The target was a cytokinin riboside 5'-monophosphate phosphoribohydrolase from Chloroflexota, possibly a single domain of it: MKIIAVYGSAIVEPDTPHYQAALEVGAGLARAGYAVMTGGYGGVMEAASKGAAEAGGHVIGVTSERIETFRPRSPNPWVREEIKYPSLRERLLHLIDHADGYVVMPGGIGTLNELFMAWELVRLGETSFGPMVCYGEYWRPRLAQLIDNHYIHSETTKLLHFADTPQEIVTRLQNLVDNE

The starting design was a 70-residue minibinder: SRRARKAYLRRLQHNLRRARRRYRRAAARGDDGPPNQELKDSLQAQIRLIEDLIVGTEAILASGADADDD

Predicted complex (target, then binder):
């Protein structure tokens, strides 16, 4: 079973379009036969977990003792398999190294950290060459100036893909993930 | 370390063979539509990146720059 990591805002609320989009992505990934893996907490992580679970999929949450010390919180109720690490950096590395592909939903500094670390580790061959699909409505305009950049090799920018709907995100991932 | 770099080289070589095999399968399809072209483009990018990493890794191993594990 292939595992798709879903990154995004920890604070997006259930009654918002970005939460609904993440829920639909999670459900679509589960219906496509993927396990859905997140950081296990709220916002996009909760939405994707909920969508996947309601569609009958396997849900993995990668949590950390440091986050739970920093702010009291527990994994969202749709996490079926919790993998807990002592540190933030171990949690981050698991979210990258144990994924066969990545979805980057709208989010802030933590989501940017995940995006750039995954992109760099894939570029450097430190992890598998899984595809990265970013929510294009949000990320395309925000990343445009960064990737129009002679310091970034053109082959590196081709590792990022953009899709503008939950359904397109899932179909792009299915096309790009190893279908042997 | 030299051992770690050799292990990394083996991972790169494995990934290169896999990416090339996937590319050949996609190229052998008679389907020139956007999804198959996107897959081929992605695999070509992976192949070029892995080839560059292999060349660099081999150069470092040949130079003896790494601290030896012995």
């Amino acid at each position: 079973m292939k595992i798709i990591a879903v990154y995004g805002s920890a604070i997006v609320e259930p009654d918002t379009p970005h939460y609904q989009a993440a829920l639909e992505v999670g459900a679509g990934l589960a219906r496509a036969g993927y396990a859905v893996m997140t950081g296990g907490y709220g916002g996009v992580m909760e939405a994707a977990s909920k969508g996947a679970a309601e569609a009958g999929g396997h849900v993995i949450g990668v949590t950390s003792e440091r986050i739970e010390t920093f702010r009291p919180r527990s994994p969202n109720p749709w996490v079926r398999e919790e993998i807990k690490y002592p540190s933030l950096r171990e949690r981050l590395l698991h979210l990258i190294d144990h994924a066969d592909g990545y979805v980057v939903m709208p989010g802030g500094i933590g989501t940017l950290n995940e995006l750039f670390m995954a992109w760099e580790l894939v570029r450097l061959g430190e992890t598998s060459f899984g595809p990265m699909v970013c929510y294009g409505e949000y990320w395309r305009p925000r990343l445009a100036q960064l990737i129009d950049n002679h310091y970034i090799h053109s082959e590196t920018t081709k590792l990022l893909h953009f899709a503008d709907t939950p359904q397109e995100i899932v179909t792009r991932l299915q096309n790009l993930v190893d279908n042997e | 370390s030299r051992r770690a770099r050799k292990a990394y080289l083996r991972r790169l070589q494995h990934n290169l063979r896999r990416a090339r095999r996937r590319y050949r399968r996609a190229a052998a399809r008679g389907d020139d539509g956007p999804p198959n072209q996107e897959l081929k483009d992605s695999l070509q990018a992976q192949i070029r990146l892995i080839e560059d990493l292999i060349v660099g890794t081999e150069a470092i191993l040949a130079s003896g720059a790494d601290a030896d594990d012995d």

All structures and outcomes described here were computed, and none rests on a binding measurement.

The site combined nonpolar target residues (Leu124, Phe129, Leu159 and Leu176) with polar and charged ones, including Glu155, Lys158, His161 and Arg172. The binder's second helix supplied most of the contacts, while its first helix formed hydrogen bonds to the target's backbone.

The first candidate, Ile50→Met in the second helix, was predicted to bind more tightly than the start. Both side chains lay against the target's Phe129, so flexible methionine may simply have fitted better than branched isoleucine. Elsewhere, binder Glu38 gained contact with target Leu176, and binder Arg25 lost its packing against target Glu180. This candidate became the baseline, the design on which further substitutions were made and judged.

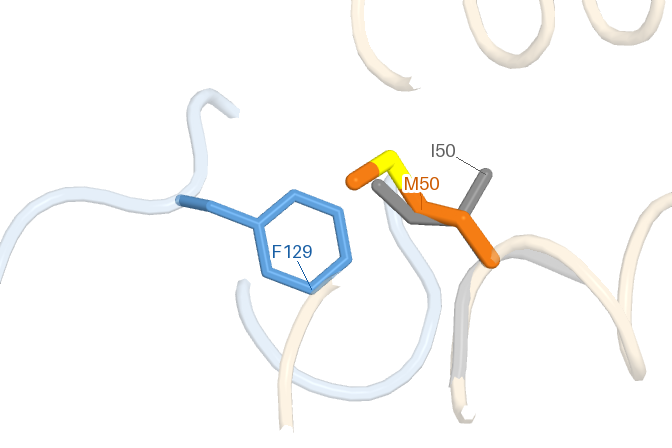
Ile50→Met beside target Phe129, with the old side chain in gray, the new one in orange and the target in blue. Only one of the repeated predictions is pictured each time, with dashes for its possible hydrogen bonds; a bond that most other predictions lack is treated as absent in the text.

Gln46→Tyr brought a predicted gain. Glutamine had touched only the target's Phe129, whereas tyrosine reached from the second helix to Val122, Phe129 and Leu159 and hydrogen-bonded to the Phe129 backbone. A ring tipped with a hydroxyl plausibly suited this nonpolar patch edged by exposed backbone. Binder Met50 left Phe129, but Arg11, Leu12 and Asn15 of the first helix engaged the target's Gly125–Glu126 loop. Tyr46 joined Met50 in the baseline.

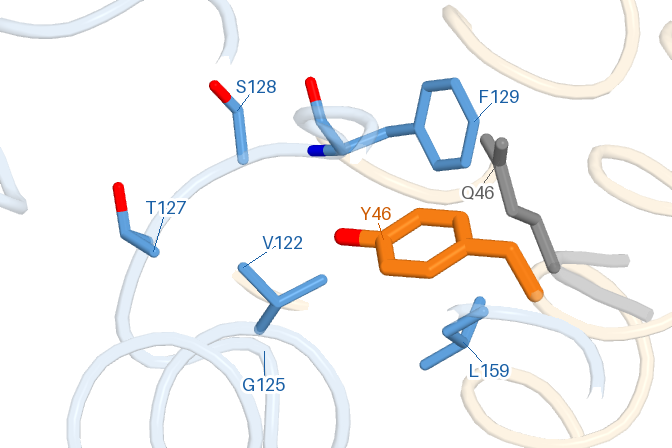
Gln46→Tyr among target residues including Val122, Phe129 and Leu159.

With Ser42→Glu, predicted affinity was far lower. Glutamate preserved this second-helix serine's hydrogen bond to target His161 and added packing against Phe129, Leu159 and His161. Placing a charge among largely nonpolar neighbors may have cost more than that packing returned. The hydrogen bonds from binder Glu38 to target His161 and from binder Arg22 to target Val177 also disappeared.

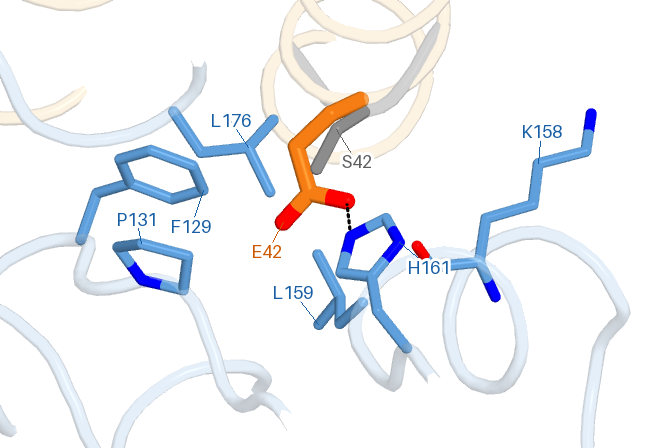
Ser42→Glu near target Phe129, Leu159 and His161.

Ser42→Ala was predicted to bind far more weakly than the baseline. No reliable pose emerged, so its contacts could not be read. Alanine lacks the hydroxyl that had bonded to target His161 and presumably offered nothing in exchange.

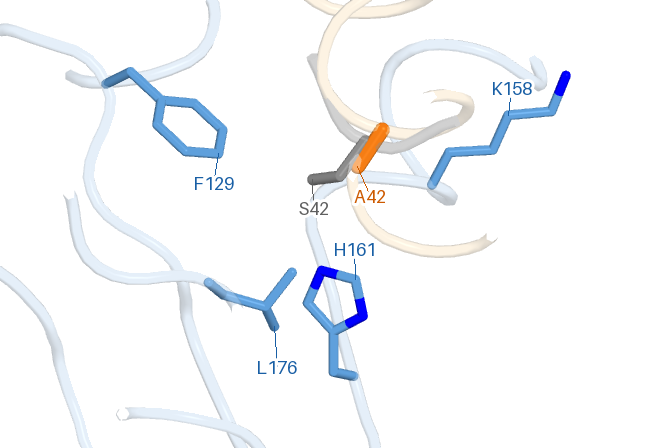
Ser42→Ala laid onto the baseline pose, near target Phe129 and His161.

Arg22→Ala, in the first helix, produced a large predicted loss. Arginine had hydrogen-bonded to the backbone of target Leu176 and Val177 and rested against Asp178. The candidate could not be placed with confidence, but a methyl group has neither the reach nor the donors for those bonds, a likely reason for the loss.

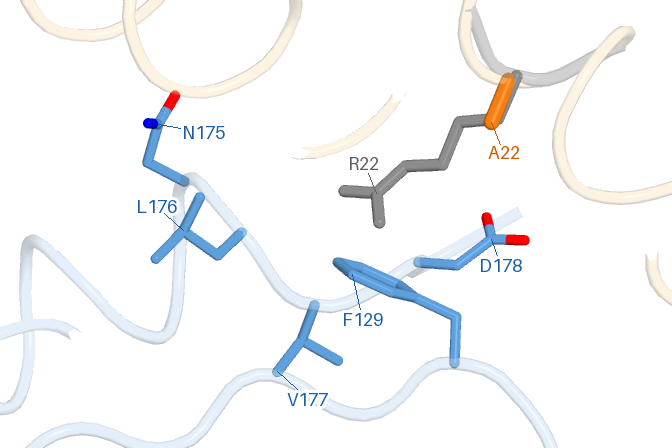
Arg22→Ala superimposed on the baseline pose, with target Leu176, Val177 and Asp178.

Arg22→Phe was far inferior by the score, and its binding geometry was uncertain. Phenylalanine offers bulk without charge or side-chain hydrogen bonds, which suggested that size alone could not replace arginine's hold on the target backbone.

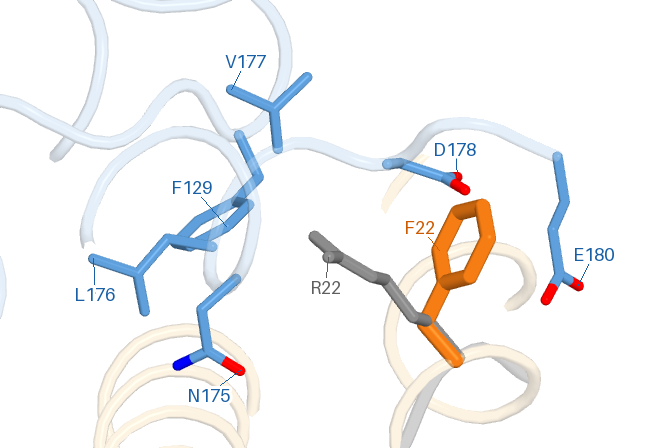
Arg22→Phe laid onto the baseline pose, near target Leu176, Asp178 and Glu180.

Ser42→Tyr left predicted affinity about the same. The ring packed against target Phe129, Pro131, Leu159, His161 and Leu176, and a hydrogen bond to the Gly130 backbone replaced the one to His161. Losses elsewhere may have offset this: binder Leu12 left target Gly125, binder Arg25 lost its salt bridge to target Asp178, and binder Glu38 no longer bonded to His161. The position apparently had room for a large, neutral, hydrogen-bonding side chain, but the baseline kept serine.

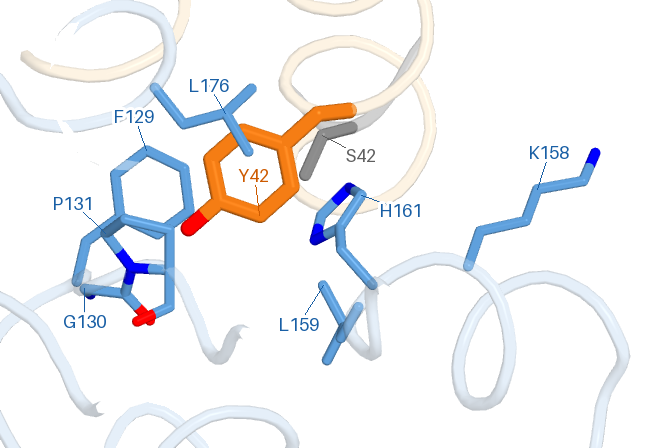
Ser42→Tyr among target Phe129, Gly130, Pro131, Leu159, His161 and Leu176.

A large predicted loss followed Tyr8→Trp in the first helix. Tyrosine had hydrogen-bonded to the backbone of target Leu124 and leaned on Glu126. The larger indole carries its donor in a different place and may have been unable to reproduce that bond, although there was no dependable pose to confirm this.

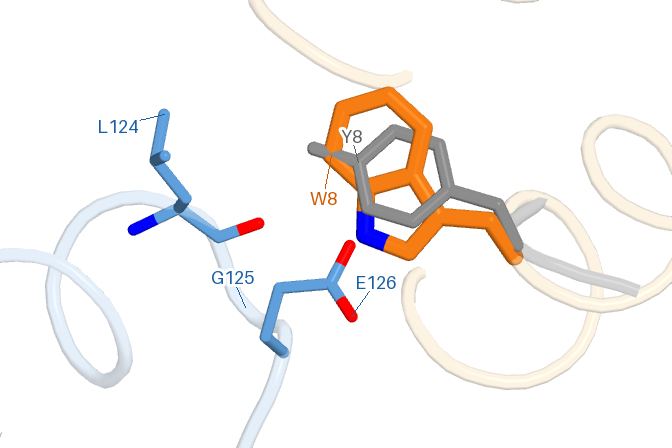
Tyr8→Trp overlaid on the baseline pose, beside target Leu124, Gly125 and Glu126.

The Arg22→Ile candidate was predicted to bind far more weakly, and its placement was unresolved. Like alanine and phenylalanine, isoleucine has no side-chain donor for the backbone of target Leu176 and Val177. Together, these substitutions pointed to a need for arginine's polar tip.

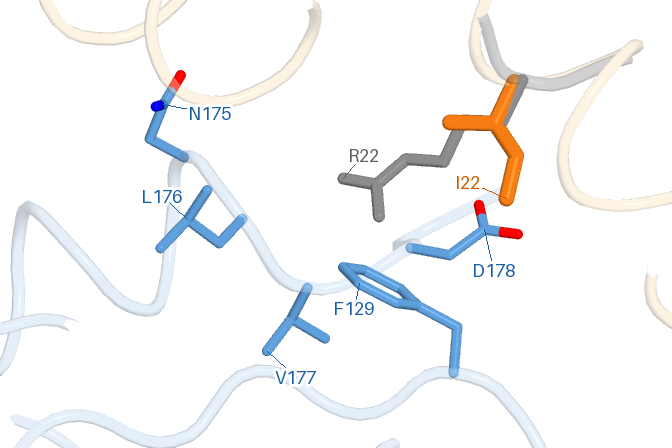
Arg22→Ile laid onto the baseline pose, with target Leu176, Val177 and Asp178.

For Arg48→Leu, in the second helix, predicted affinity was much lower. Arginine had packed against target Glu155 and formed a salt bridge with it, despite the nearby positive charge of target Lys158. Losing that bridge probably outweighed any relief from repulsion, though the modelled complex was too uncertain to inspect.

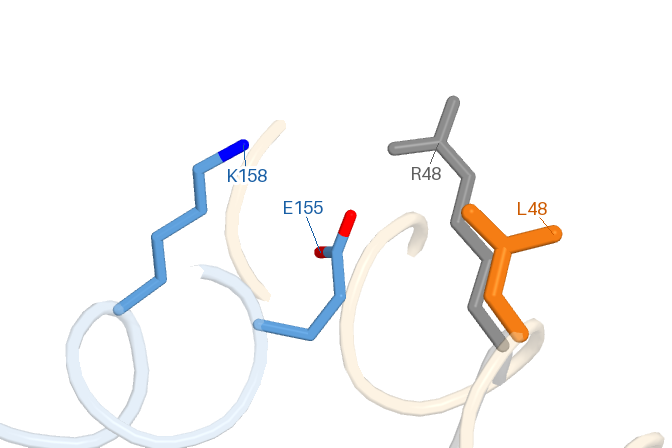
Arg48→Leu superimposed on the baseline pose, beside target Glu155 and Lys158.

Leu39→Tyr was inferior by the score. Both residues packed from the second helix against target Leu176, but with tyrosine, binder Arg22 lost its hydrogen bonds to target Leu176 and Val177, and binder Pro35 lost its bond to target Asn175. The larger ring may have nudged this stretch of the target away from its partners.

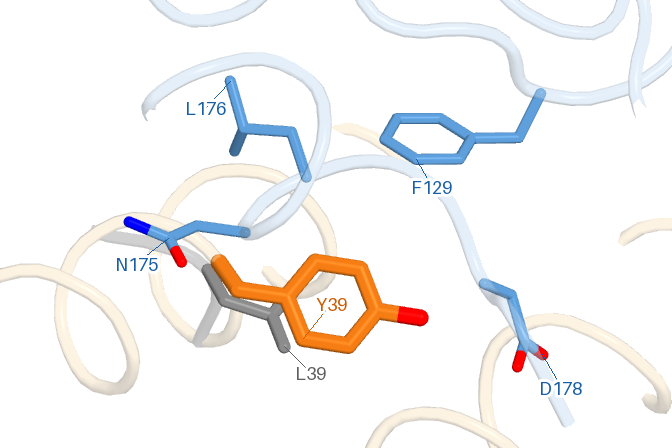
Leu39→Tyr near target Phe129, Asn175, Leu176 and Asp178.

Ala45→Glu gave a large predicted loss and no trustworthy pose. The small second-helix alanine had sat against target Glu155 and Lys158. Glutamate could have crowded that close approach or been repelled by Glu155, despite the prospect of pairing with Lys158.

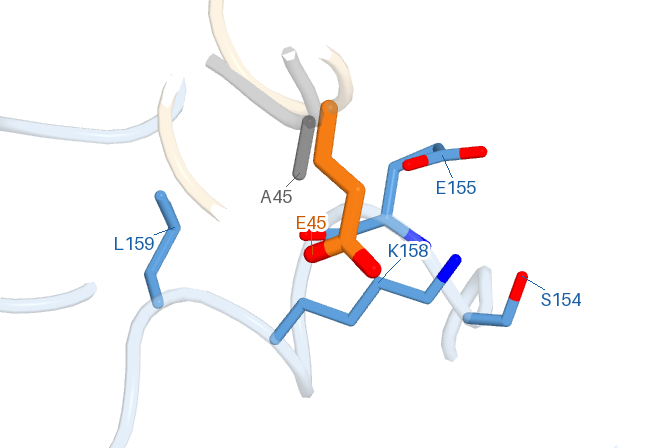
Ala45→Glu laid onto the baseline pose, near target Glu155, Lys158 and Leu159.

Arg48→Tyr was predicted to bind much more weakly, with no well-defined arrangement on the target. Tyrosine can pack and donate a hydrogen bond, but like leucine it cannot form a salt bridge with target Glu155. Positive charge therefore seemed to matter here.

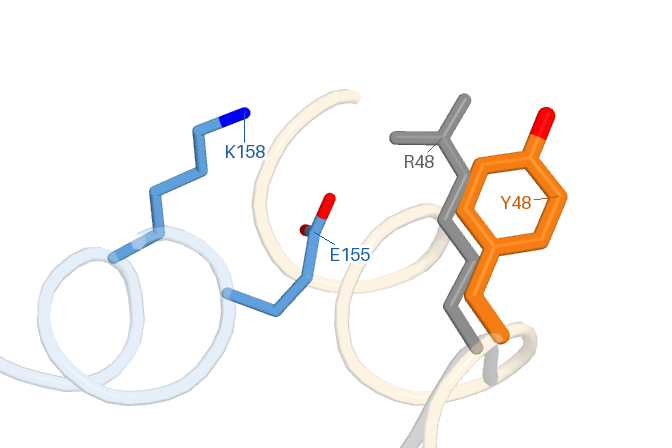
Arg48→Tyr overlaid on the baseline pose, with target Glu155 and Lys158.

Pro35→Ala was about level with the baseline by the score. This second-helix residue bonded to target Asn175 through its own backbone, and alanine preserved the bond, which probably explained the tolerance. Proline was retained.

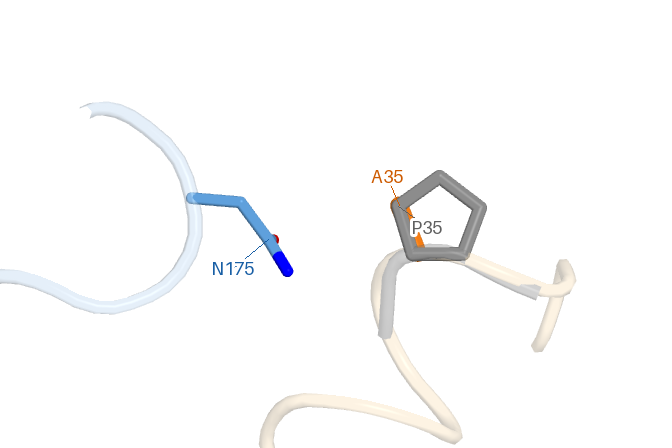
Pro35→Ala beside target Asn175.

With Arg18→Leu, in the first helix, predicted affinity was far lower and the pose was unreliable. Arginine had been notable only for lying near the like charge of target Lys2, so its removal might have been expected to help. The contacts did not explain this result.

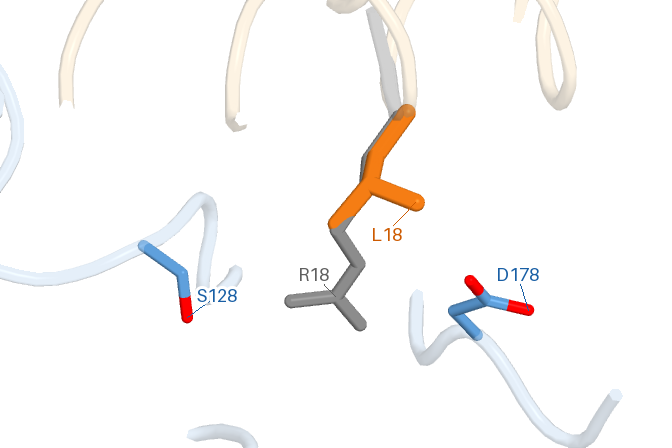
Arg18→Leu laid onto the baseline pose, near target Ser128 and Asp178.

The best design overall carried Ile50→Met + Gln46→Tyr, had a confidently modelled interface, and was predicted to bind far more tightly than the start: SRRARKAYLRRLQHNLRRARRRYRRAAARGDDGPPNQELKDSLQAYIRLMEDLIVGTEAILASGADADDD

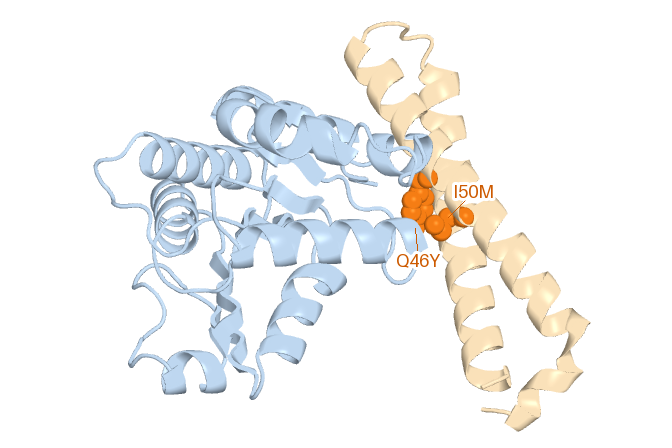
The final complex, with the target in pale blue, the binder in pale orange, and the Met50 and Tyr46 side chains as orange spheres.

The predictions favored a binder that covered the target's nonpolar patch while hydrogen-bonding to the backbone around it. Tyrosine at binder position 46 did both, at target Val122, Phe129 and Leu159. Methionine was preferred to isoleucine at 50, where it finally rested against target Gly125, and binder leucines 39, 43, 49 and 53 supplied further packing. Around this core, the favored residues were Tyr8 and Arg22 for bonding to the target backbone, Arg48 for pairing with target Glu155, and a neutral, hydroxyl-bearing serine or tyrosine at 42. Binder Arg18 was preferred to leucine for unclear reasons, while position 35 accepted proline or alanine.

The predictions disfavored nonpolar side chains at binder position 22, loss of the positive charge at 48, glutamate at 42 or 45, alanine at 42, and the bulkier tryptophan at 8 or tyrosine at 39.